# Substitutions in a minibinder against MntR

The target is the transcriptional regulator MntR from Sutterella sp. AM11-39.

Target sequence: MSFASNPLIQQGTTTDHNGLTAIQADYLEIIYEELLVNGSARGCAIAKAANVTRSTVTSTMRALKEMGFIHYEPYGTITLTEKGLSTAKDLRRRRQAIEAFFTDIFGTPPQIARELADMNKHGAPDKMVSSLQRLTRFIRAHKDEWLAWERQEASEKPHA

Starting binder: MTEEERERKRRLFELVRRDKKILQGFLREYEEARKNGGDEEEIREFGRDVSELFRNTLRAIEAL

A model of the two together, with the target as the first chain:
Amino acid sequence: MSFASNPLIQQGTTTDHNGLTAIQADYLEIIYEELLVNGSARGCAIAKAANVTRSTVTSTMRALKEMGFIHYEPYGTITLTEKGLSTAKDLRRRRQAIEAFFTDIFGTPPQIARELADMNKHGAPDKMVSSLQRLTRFIRAHKDEWLAWERQEASEKPHA
Amino acid sequence: MTEEERERKRRLFELVRRDKKILQGFLREYEEARKNGGDEEEIREFGRDVSELFRNTLRAIEAL
């Protein structure tokens, strides 16, 4: 599950339409998952899930609080604002769609697919994600034909 | 199914197969770099290359 040590995520100034960097988007989704799985989100649990120090978690939570995504107090639990919840749900939907594309269509190893999805979830437009979901469903519905198509190409490799 | 639907499906399969092959090339380099504690620049370049490919693939699919 954890992807906090994702080497593909670059530290940078690139933000999405909500003003989130890729790293901030990762933390917001981690908070959401903690709330879904454990009913609560605490800084120590997030630090463990993200494989980072508590001080790193504290600085990121402060930024997310100032941006209006979470309610956060030291030593308290973390909760999502309405803006935070809506954004986290959207990030999870985007990540899952992109991840499924890499695993099901491109045959990418699961860990790599998750890392690529985390890298791209915050920047992909809604229309692209919807098209990706439709594409993935289409390929799944025609999986035998798709596999046969790929098999045919492999047997036609150049001899030189 | 109609001839138009068959042709669109064929185009889709060709596009996905082409880009999958490109990704497989990048992925080999990444897995080697990751396994060996590899060159940080190679890892970043893989990320940029795959992100560009992914976005181009999606853009091309939208045009179908």
């Amino acid at each position: 599950m954890s992807f906090a040590s994702n080497p593909l995520i670059q530290q940078g100034t690139t933000t999405d339409h909500n003003g989130l960097t890729a790293i901030q988007a990762d933390y917001l989704e981690i908070i959401y998952e903690e709330l879904l799985v454990n009913g609560s989100a605490r800084g120590c649990a997030i630090a463990k899930a993200a494989n980072v120090t508590r001080s790193t978690v504290t600085s990121t939570m402060r930024a997310l609080k100032e941006m209006g995504f979470i309610h956060y107090e030291p030593y308290g639990t973390i909760t999502l604002t309405e803006k935070g919840l809506s954004t986290a749900k959207d990030l999870r939907r985007r990540r899952q769609a992109i991840e499924a594309f890499f695993t099901d269509i491109f045959g990418t190893p699961p860990q790599i697919a998750r890392e690529l999805a985390d890298m791209n979830k915050h920047g992909a437009p809604d229309k692209m994600v919807s098209s990706l979901q439709r594409l993935t469903r289409f390929i799944r519905a025609h999986k035998d034909e798709w596999l046969a198509w790929e098999r045919q190409e492999a047997s036609e490799k150049p001899h030189a | 199914m109609t001839e138009e639907e068959r042709e669109r499906k064929r185009r889709l399969f060709e596009l996905v197969r082409r880009d999958k092959k490109i990704l497989q090339g990048f992925l080999r380099e990444y897995e080697e770099a990751r396994k060996n504690g590899g060159d940080e620049e190679e890892i970043r370049e893989f990320g940029r290359d795959v992100s560009e490919l992914f976005r181009n693939t999606l853009r091309a699919i939208e045009a179908l």

Every structure and binding outcome here is predicted by computation, not measured.

## Arg59→Pro

In the model, Arg59→Pro leaves the binder far worse at binding, so the starting design remains the template for further substitutions. Neither residue holds a steady target contact, but proline probably distorts binder helix 2. The pose shifts, and binder Phe46 and Val50 lose target Leu8 and Phe102, respectively.

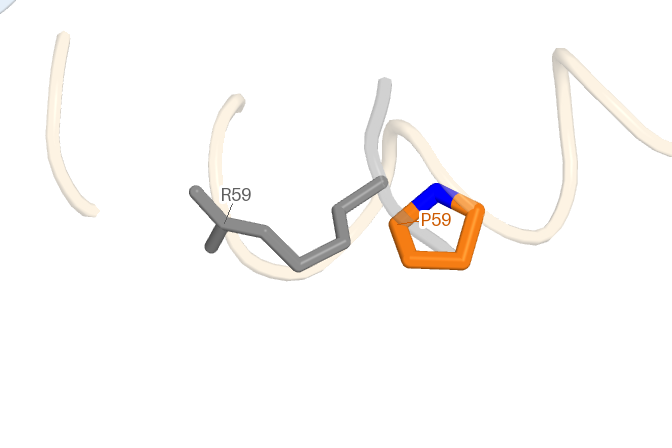
Arg59→Pro, with the old binder overlaid on the new pose, the old side chain gray and the new orange; target residues, otherwise blue, are too distant to draw. Each close-up shows one of several predicted models, with close polar atoms joined by dashes; the text follows the consensus of the predictions, so the two can differ.

## Lys21→Arg + Leu58→Met

Predicted binding is enhanced by Lys21→Arg + Leu58→Met, and this mutant becomes the template. On helix 1, position 21 gives up its salt bridge to target Glu153. On helix 2, methionine keeps leucine's contacts with target Met128 and Leu132. Its flexible chain may fit that hydrophobic patch better, although neither substitution is isolated.

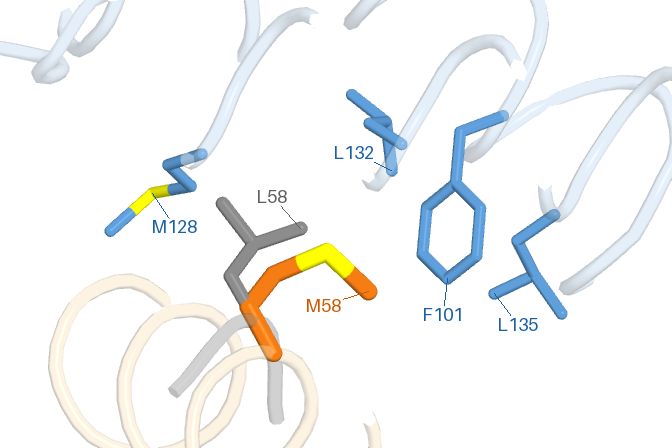
Leu58→Met beside target Phe101, Met128, Leu132 and Leu135.

## Arg21→Lys + Glu62→Arg

Arg21→Lys + Glu62→Arg produces weaker predicted binding, and the template stays. Position 21 loses only a glancing contact with target Glu153. The charge reversal near the end of helix 2 may matter more, since it trades a salt bridge with target Lys127 for packing against target Ser131.

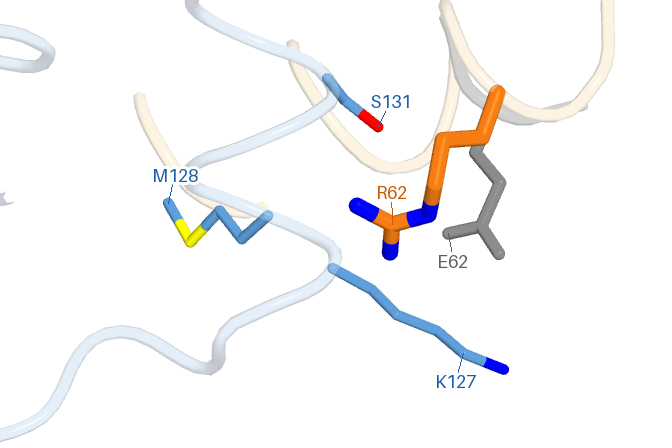
Glu62→Arg with target Lys127, Met128 and Ser131.

## Phe13→His + Asp19→Gly

Computed affinity after Phe13→His + Asp19→Gly stands far below the template's. The smaller, more polar histidine keeps target Trp146 and Trp149 but loses Glu145. Position 19 grazes target Phe106 either way, though glycine may loosen helix 1. The binder shifts, and its Arg17 leaves both tryptophans.

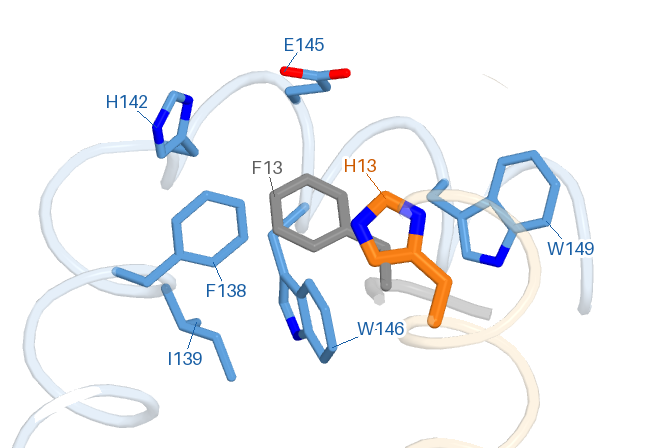
Phe13→His among target Phe138, Glu145, Trp146 and Trp149.

## Val16→Phe + Arg48→Tyr

The interface with Val16→Phe + Arg48→Tyr is predicted to be far worse than the template's. Binder Phe16 adds target Phe101 and Ile105 to valine's partners, Leu135, Ile139 and Trp146, while position 48 stays peripheral. However, binder Arg17, Phe46 and Val50 lose contacts, suggesting that the ring is too bulky for both helices to seat well.

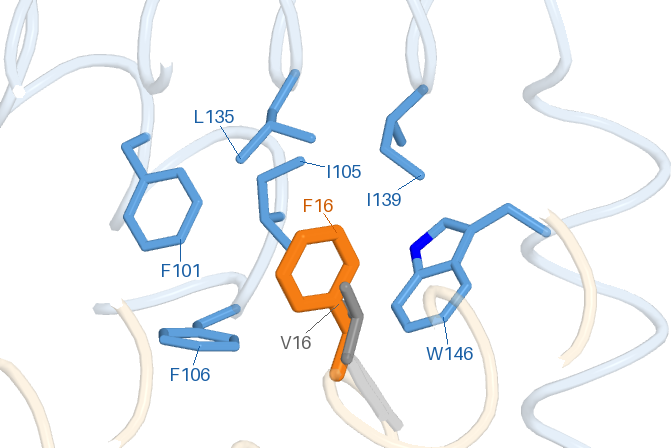
Val16→Phe among target Phe101, Ile105, Leu135, Ile139 and Trp146.

## Phe13→Leu + Arg21→Lys

In the Phe13→Leu + Arg21→Lys mutant, modelled recognition is much poorer than in the template. Leucine reaches target Phe138 and Ile139 but gives up Glu145 and Trp149, and binder Lys21 has no steady partner. The target's tryptophans may prefer a flat aromatic neighbour to a branched one.

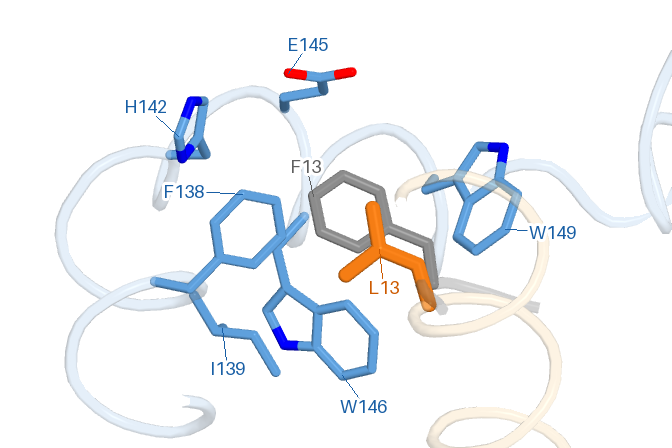
Phe13→Leu with target Phe138, Ile139, Trp146 and Trp149.

## Phe13→His + Arg17→Lys

Phe13→His + Arg17→Lys appears in the model to bind less well than the template. Histidine again loses target Glu145. Binder Arg17 lies against target Trp146, Trp149 and Glu150 and hydrogen-bonds to the Trp149 backbone. Lysine exchanges all this for a salt bridge to target Glu153, plausibly because it lacks arginine's flat guanidinium group.

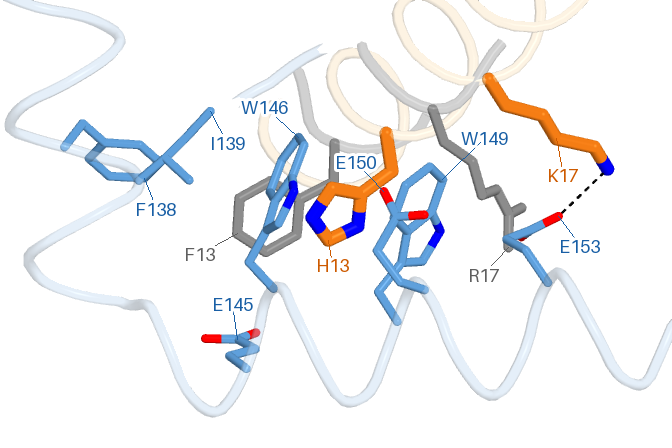
Phe13→His + Arg17→Lys near target Trp146, Trp149, Glu150 and Glu153.

## Phe13→Leu + Val16→Leu

Predicted binding is diminished by Phe13→Leu + Val16→Leu, so the pair is dropped. Binder Leu13 keeps both target tryptophans and gains a backbone hydrogen bond with Trp149, but loses target Glu145. Binder Leu16 adds target Ile105. The missing ring is a plausible cause, though the two effects cannot be separated.

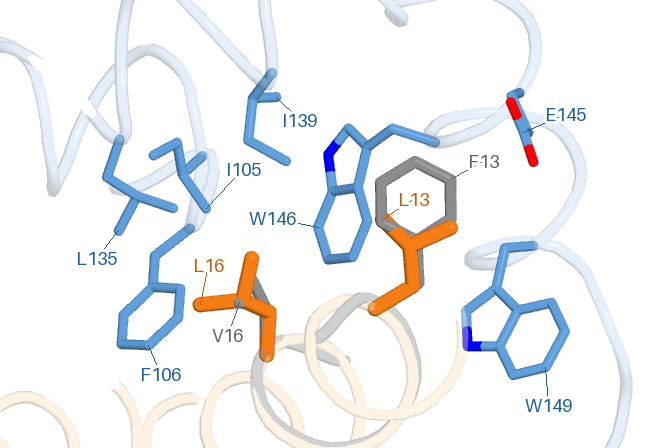
Phe13→Leu + Val16→Leu with target Ile105, Leu135, Trp146 and Trp149.

## Ile61→Met

Ile61→Met gives weaker computed binding than the template. Near the end of helix 2, methionine keeps target Leu135 and adds Ser131, while binder Arg55 loses target Met128. The more rigid isoleucine may suit this spot, but the contacts offer no clear explanation.

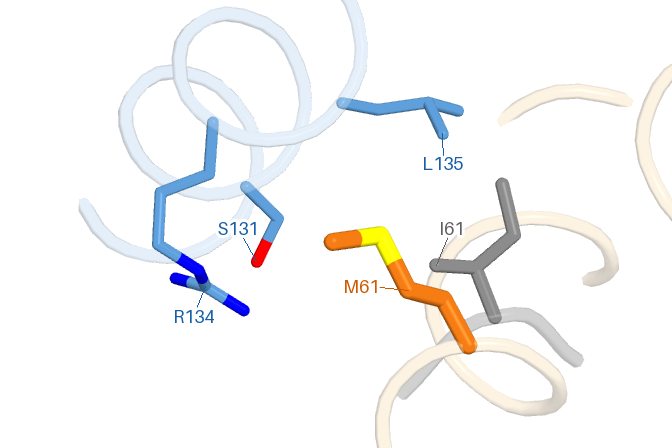
Ile61→Met beside target Ser131, Arg134 and Leu135.

## Leu23→His

Predicted affinity after Leu23→His rises above the template's, and the substitution is carried forward. On helix 1, histidine preserves leucine's packing against target Phe102 and Phe106 and adds a hydrogen bond to target Thr108. A polar ring seems to suit this edge of the hydrophobic surface. Nearby, binder Gln24 gains a hydrogen bond to the target's Phe106 backbone, and binder Leu27 meets target Pro109.

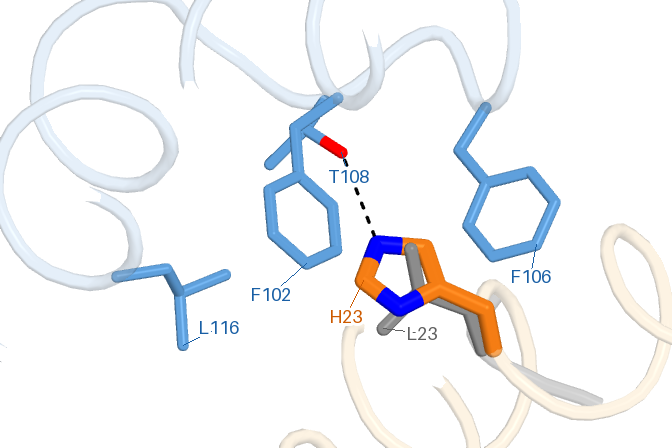
Leu23→His with target Phe102, Phe106, Thr108 and Leu116.

## Phe13→Met + Lys20→Arg + Phe46→Ile + Thr57→Trp

With Phe13→Met + Lys20→Arg + Phe46→Ile + Thr57→Trp, the expected interface is far worse than the template's. The binder cannot be placed reliably, so its new contacts are unknown. It may suffer from losing two aromatic anchors together, Phe13 against the target's tryptophans and Phe46 against target Leu8 and Ile112.

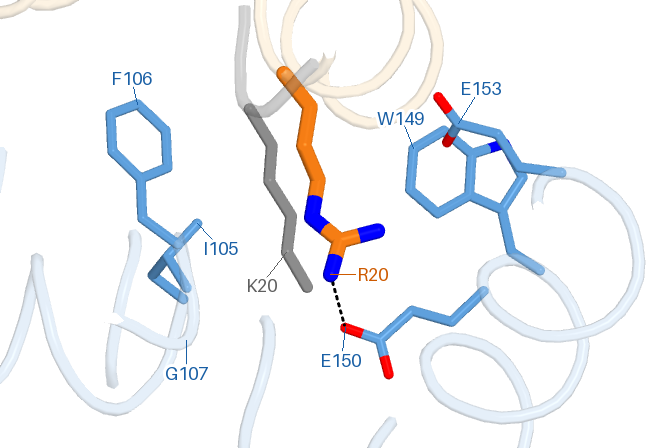
Lys20→Arg with target Ile105, Phe106, Trp149 and Glu150.

## Phe13→Trp + Asp19→Phe + His23→Gln + Tyr30→Phe

Modelled recognition by the Phe13→Trp + Asp19→Phe + His23→Gln + Tyr30→Phe mutant is far poorer than the template's. Tryptophan trades target Ile139 for His142, and glutamine loses target Phe102 and the Thr108 hydrogen bond. Binder Gln24 also loses its bond to the target backbone. Positions 19 and 30 keep their partners, pointing tentatively to 13 and 23.

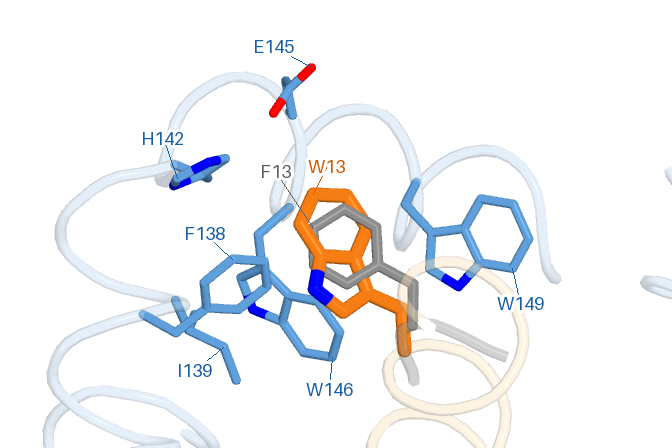
Phe13→Trp among target Phe138, Ile139, His142, Trp146 and Trp149.

## Lys20→Arg

In the model, Lys20→Arg leaves binding about the same, and the template stays. Both side chains reach from helix 1 to lie against target Phe106 and form a salt bridge with Glu150. Arginine's extra hydrogen bond to the target's Ile105 backbone brings no evident benefit.

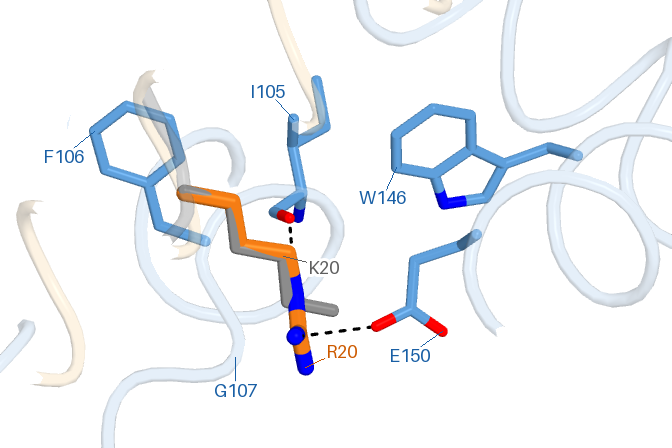
Lys20→Arg beside target Ile105, Phe106, Gly107 and Glu150.

## Met58→Glu

Predicted binding is sharply diminished by Met58→Glu, which is discarded. Glutamate leaves target Met128, Ser131 and Leu132 for a salt bridge with Lys127, and the pose shifts. Burying a carboxylate is costly, and the ion pair apparently cannot replace the hydrophobic packing.

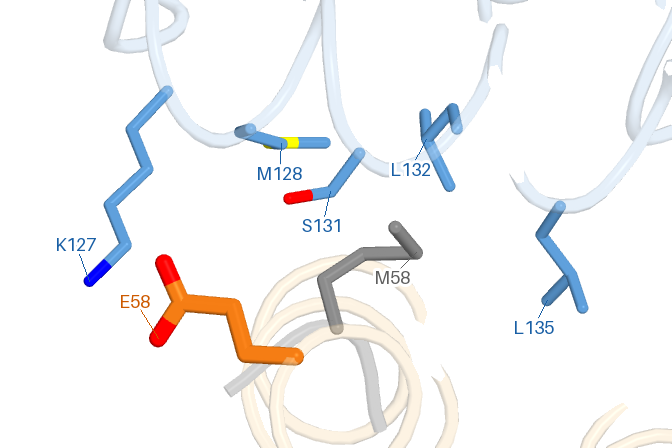
Met58→Glu with target Lys127, Met128, Ser131 and Leu132.

## Ser51→Thr

Ser51→Thr produces essentially unaltered computed binding and is not kept. Either hydroxyl on helix 2 hydrogen-bonds to target Asn120. Threonine's added packing against that residue seems to count for little.

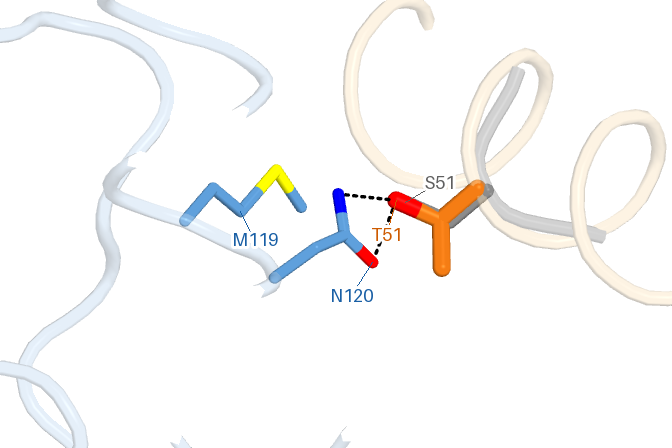
Ser51→Thr beside target Met119 and Asn120.

## His23→Leu + Met58→Leu

Expected affinity after His23→Leu + Met58→Leu falls below the template's. The restored leucines keep the main hydrophobic contacts, but position 58 loses target Ser131, and the hydrogen bonds to target Thr108 and the Phe106 backbone disappear. This agrees with histidine's earlier benefit without isolating methionine's contribution.

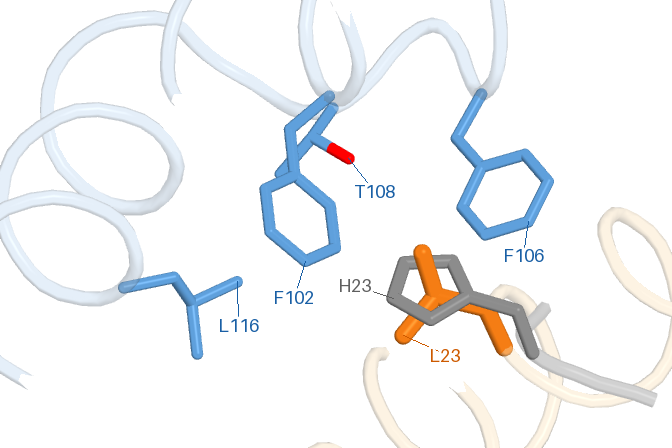
His23→Leu with target Phe102, Phe106, Thr108 and Leu116.

## Leu12→Tyr + Phe13→Tyr + Glu31→Thr + Phe46→Trp

The interface with Leu12→Tyr + Phe13→Tyr + Glu31→Thr + Phe46→Trp is predicted to be worse than the template's. Binder Tyr12 keeps target Leu135 and Phe138, while Tyr13 loses target Ile139. Binder Trp46 trades target Ile112 for Leu16, and position 31 loses only marginal contacts. The larger rings may fit these hydrophobic surfaces less well, but none can be singled out.

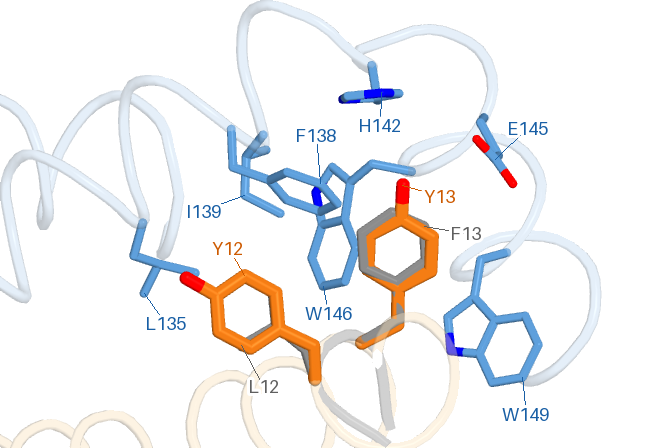
Leu12→Tyr + Phe13→Tyr with target Leu135, Phe138, Ile139 and Trp146.

## Arg17→Tyr + Asp19→Asn

In the Arg17→Tyr + Asp19→Asn mutant, predicted recognition roughly equals that of the template, which stays. Tyrosine still lies against target Trp146, Glu150 and Glu153, but loses Trp149 and the Glu153 salt bridge. Asparagine, like aspartate, only brushes target Phe106. A flat side chain may matter more than charge at position 17.

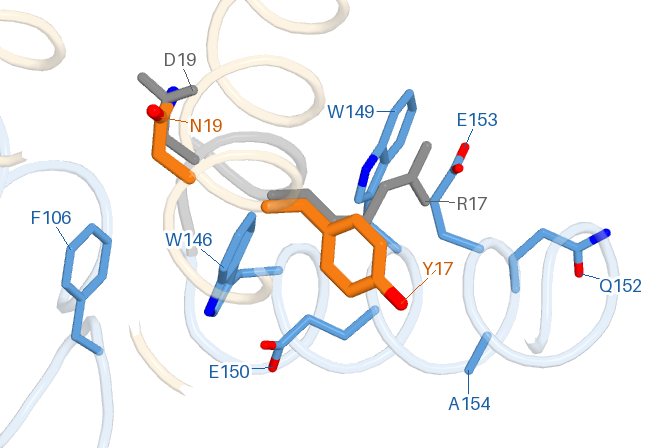
Arg17→Tyr + Asp19→Asn near target Phe106, Trp146, Glu150 and Glu153.

## Val16→Leu + Lys20→Arg + Ser51→Thr + Arg55→Tyr

In the model, Val16→Leu + Lys20→Arg + Ser51→Thr + Arg55→Tyr makes the binder better at binding, and all four are kept. Where the template's valine touches only target Trp146, leucine also reaches Ile105, Leu135 and Ile139. Binder Arg20 keeps the salt bridge to target Glu150 and hydrogen-bonds to the target backbone at Ile105 and Phe106. Position 51 loses its hydrogen bond to target Asn120, and position 55 stays against target Met128.

The substitutions at 20 and 51 are each neutral alone, so the gain may come from Leu16, Tyr55 or the combination.

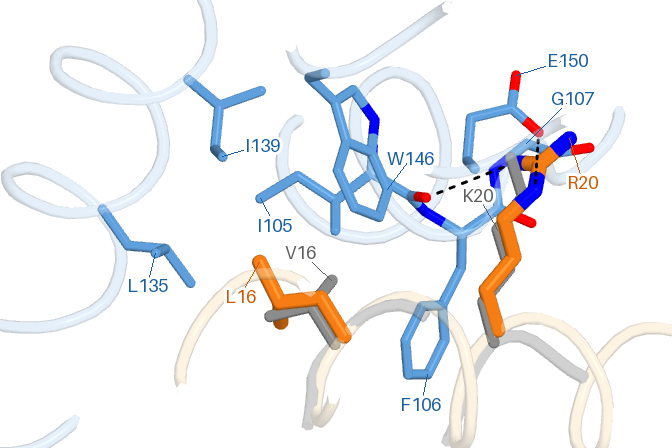
Val16→Leu + Lys20→Arg with target Ile105, Phe106, Leu135, Ile139, Trp146 and Glu150.

## What MntR wants from a binder

The best design carries Val16→Leu + Lys20→Arg + Lys21→Arg + Leu23→His + Ser51→Thr + Arg55→Tyr + Leu58→Met. It is predicted to bind far better than the start, with a confidently modelled interface.

Final binder: MTEEERERKRRLFELLRRDRRIHQGFLREYEEARKNGGDEEEIREFGRDVTELFYNTMRAIEAL

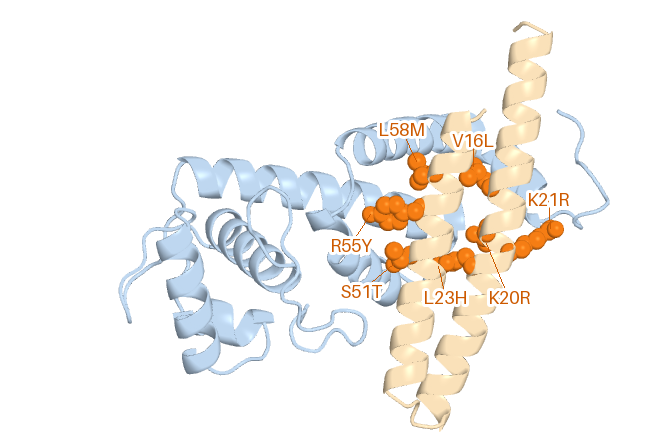
The final complex, with the target pale blue, the binder pale orange and side chains that differ from the start as orange spheres.

On binder helix 1, the predictions favor Phe13 against target Trp146 and Trp149. Every mutant replacing it fares worse, although each carries other substitutions. They also favor a medium aliphatic residue at 16, a flat arginine or tyrosine at 17, and a cation at 20 facing target Glu150. Histidine at 23, which combines packing with a hydrogen bond, is the only gain shown by a single substitution.

On binder helix 2, the favored face is hydrophobic: Phe46, Met58 and Ile61, along with Val50 and Phe54, which contact target Phe102 but are never varied. The predictions argue against proline within this helix and glutamate at 58 and, less directly, against phenylalanine at 16, lysine at 17, glycine at 19 and charge reversal at 62.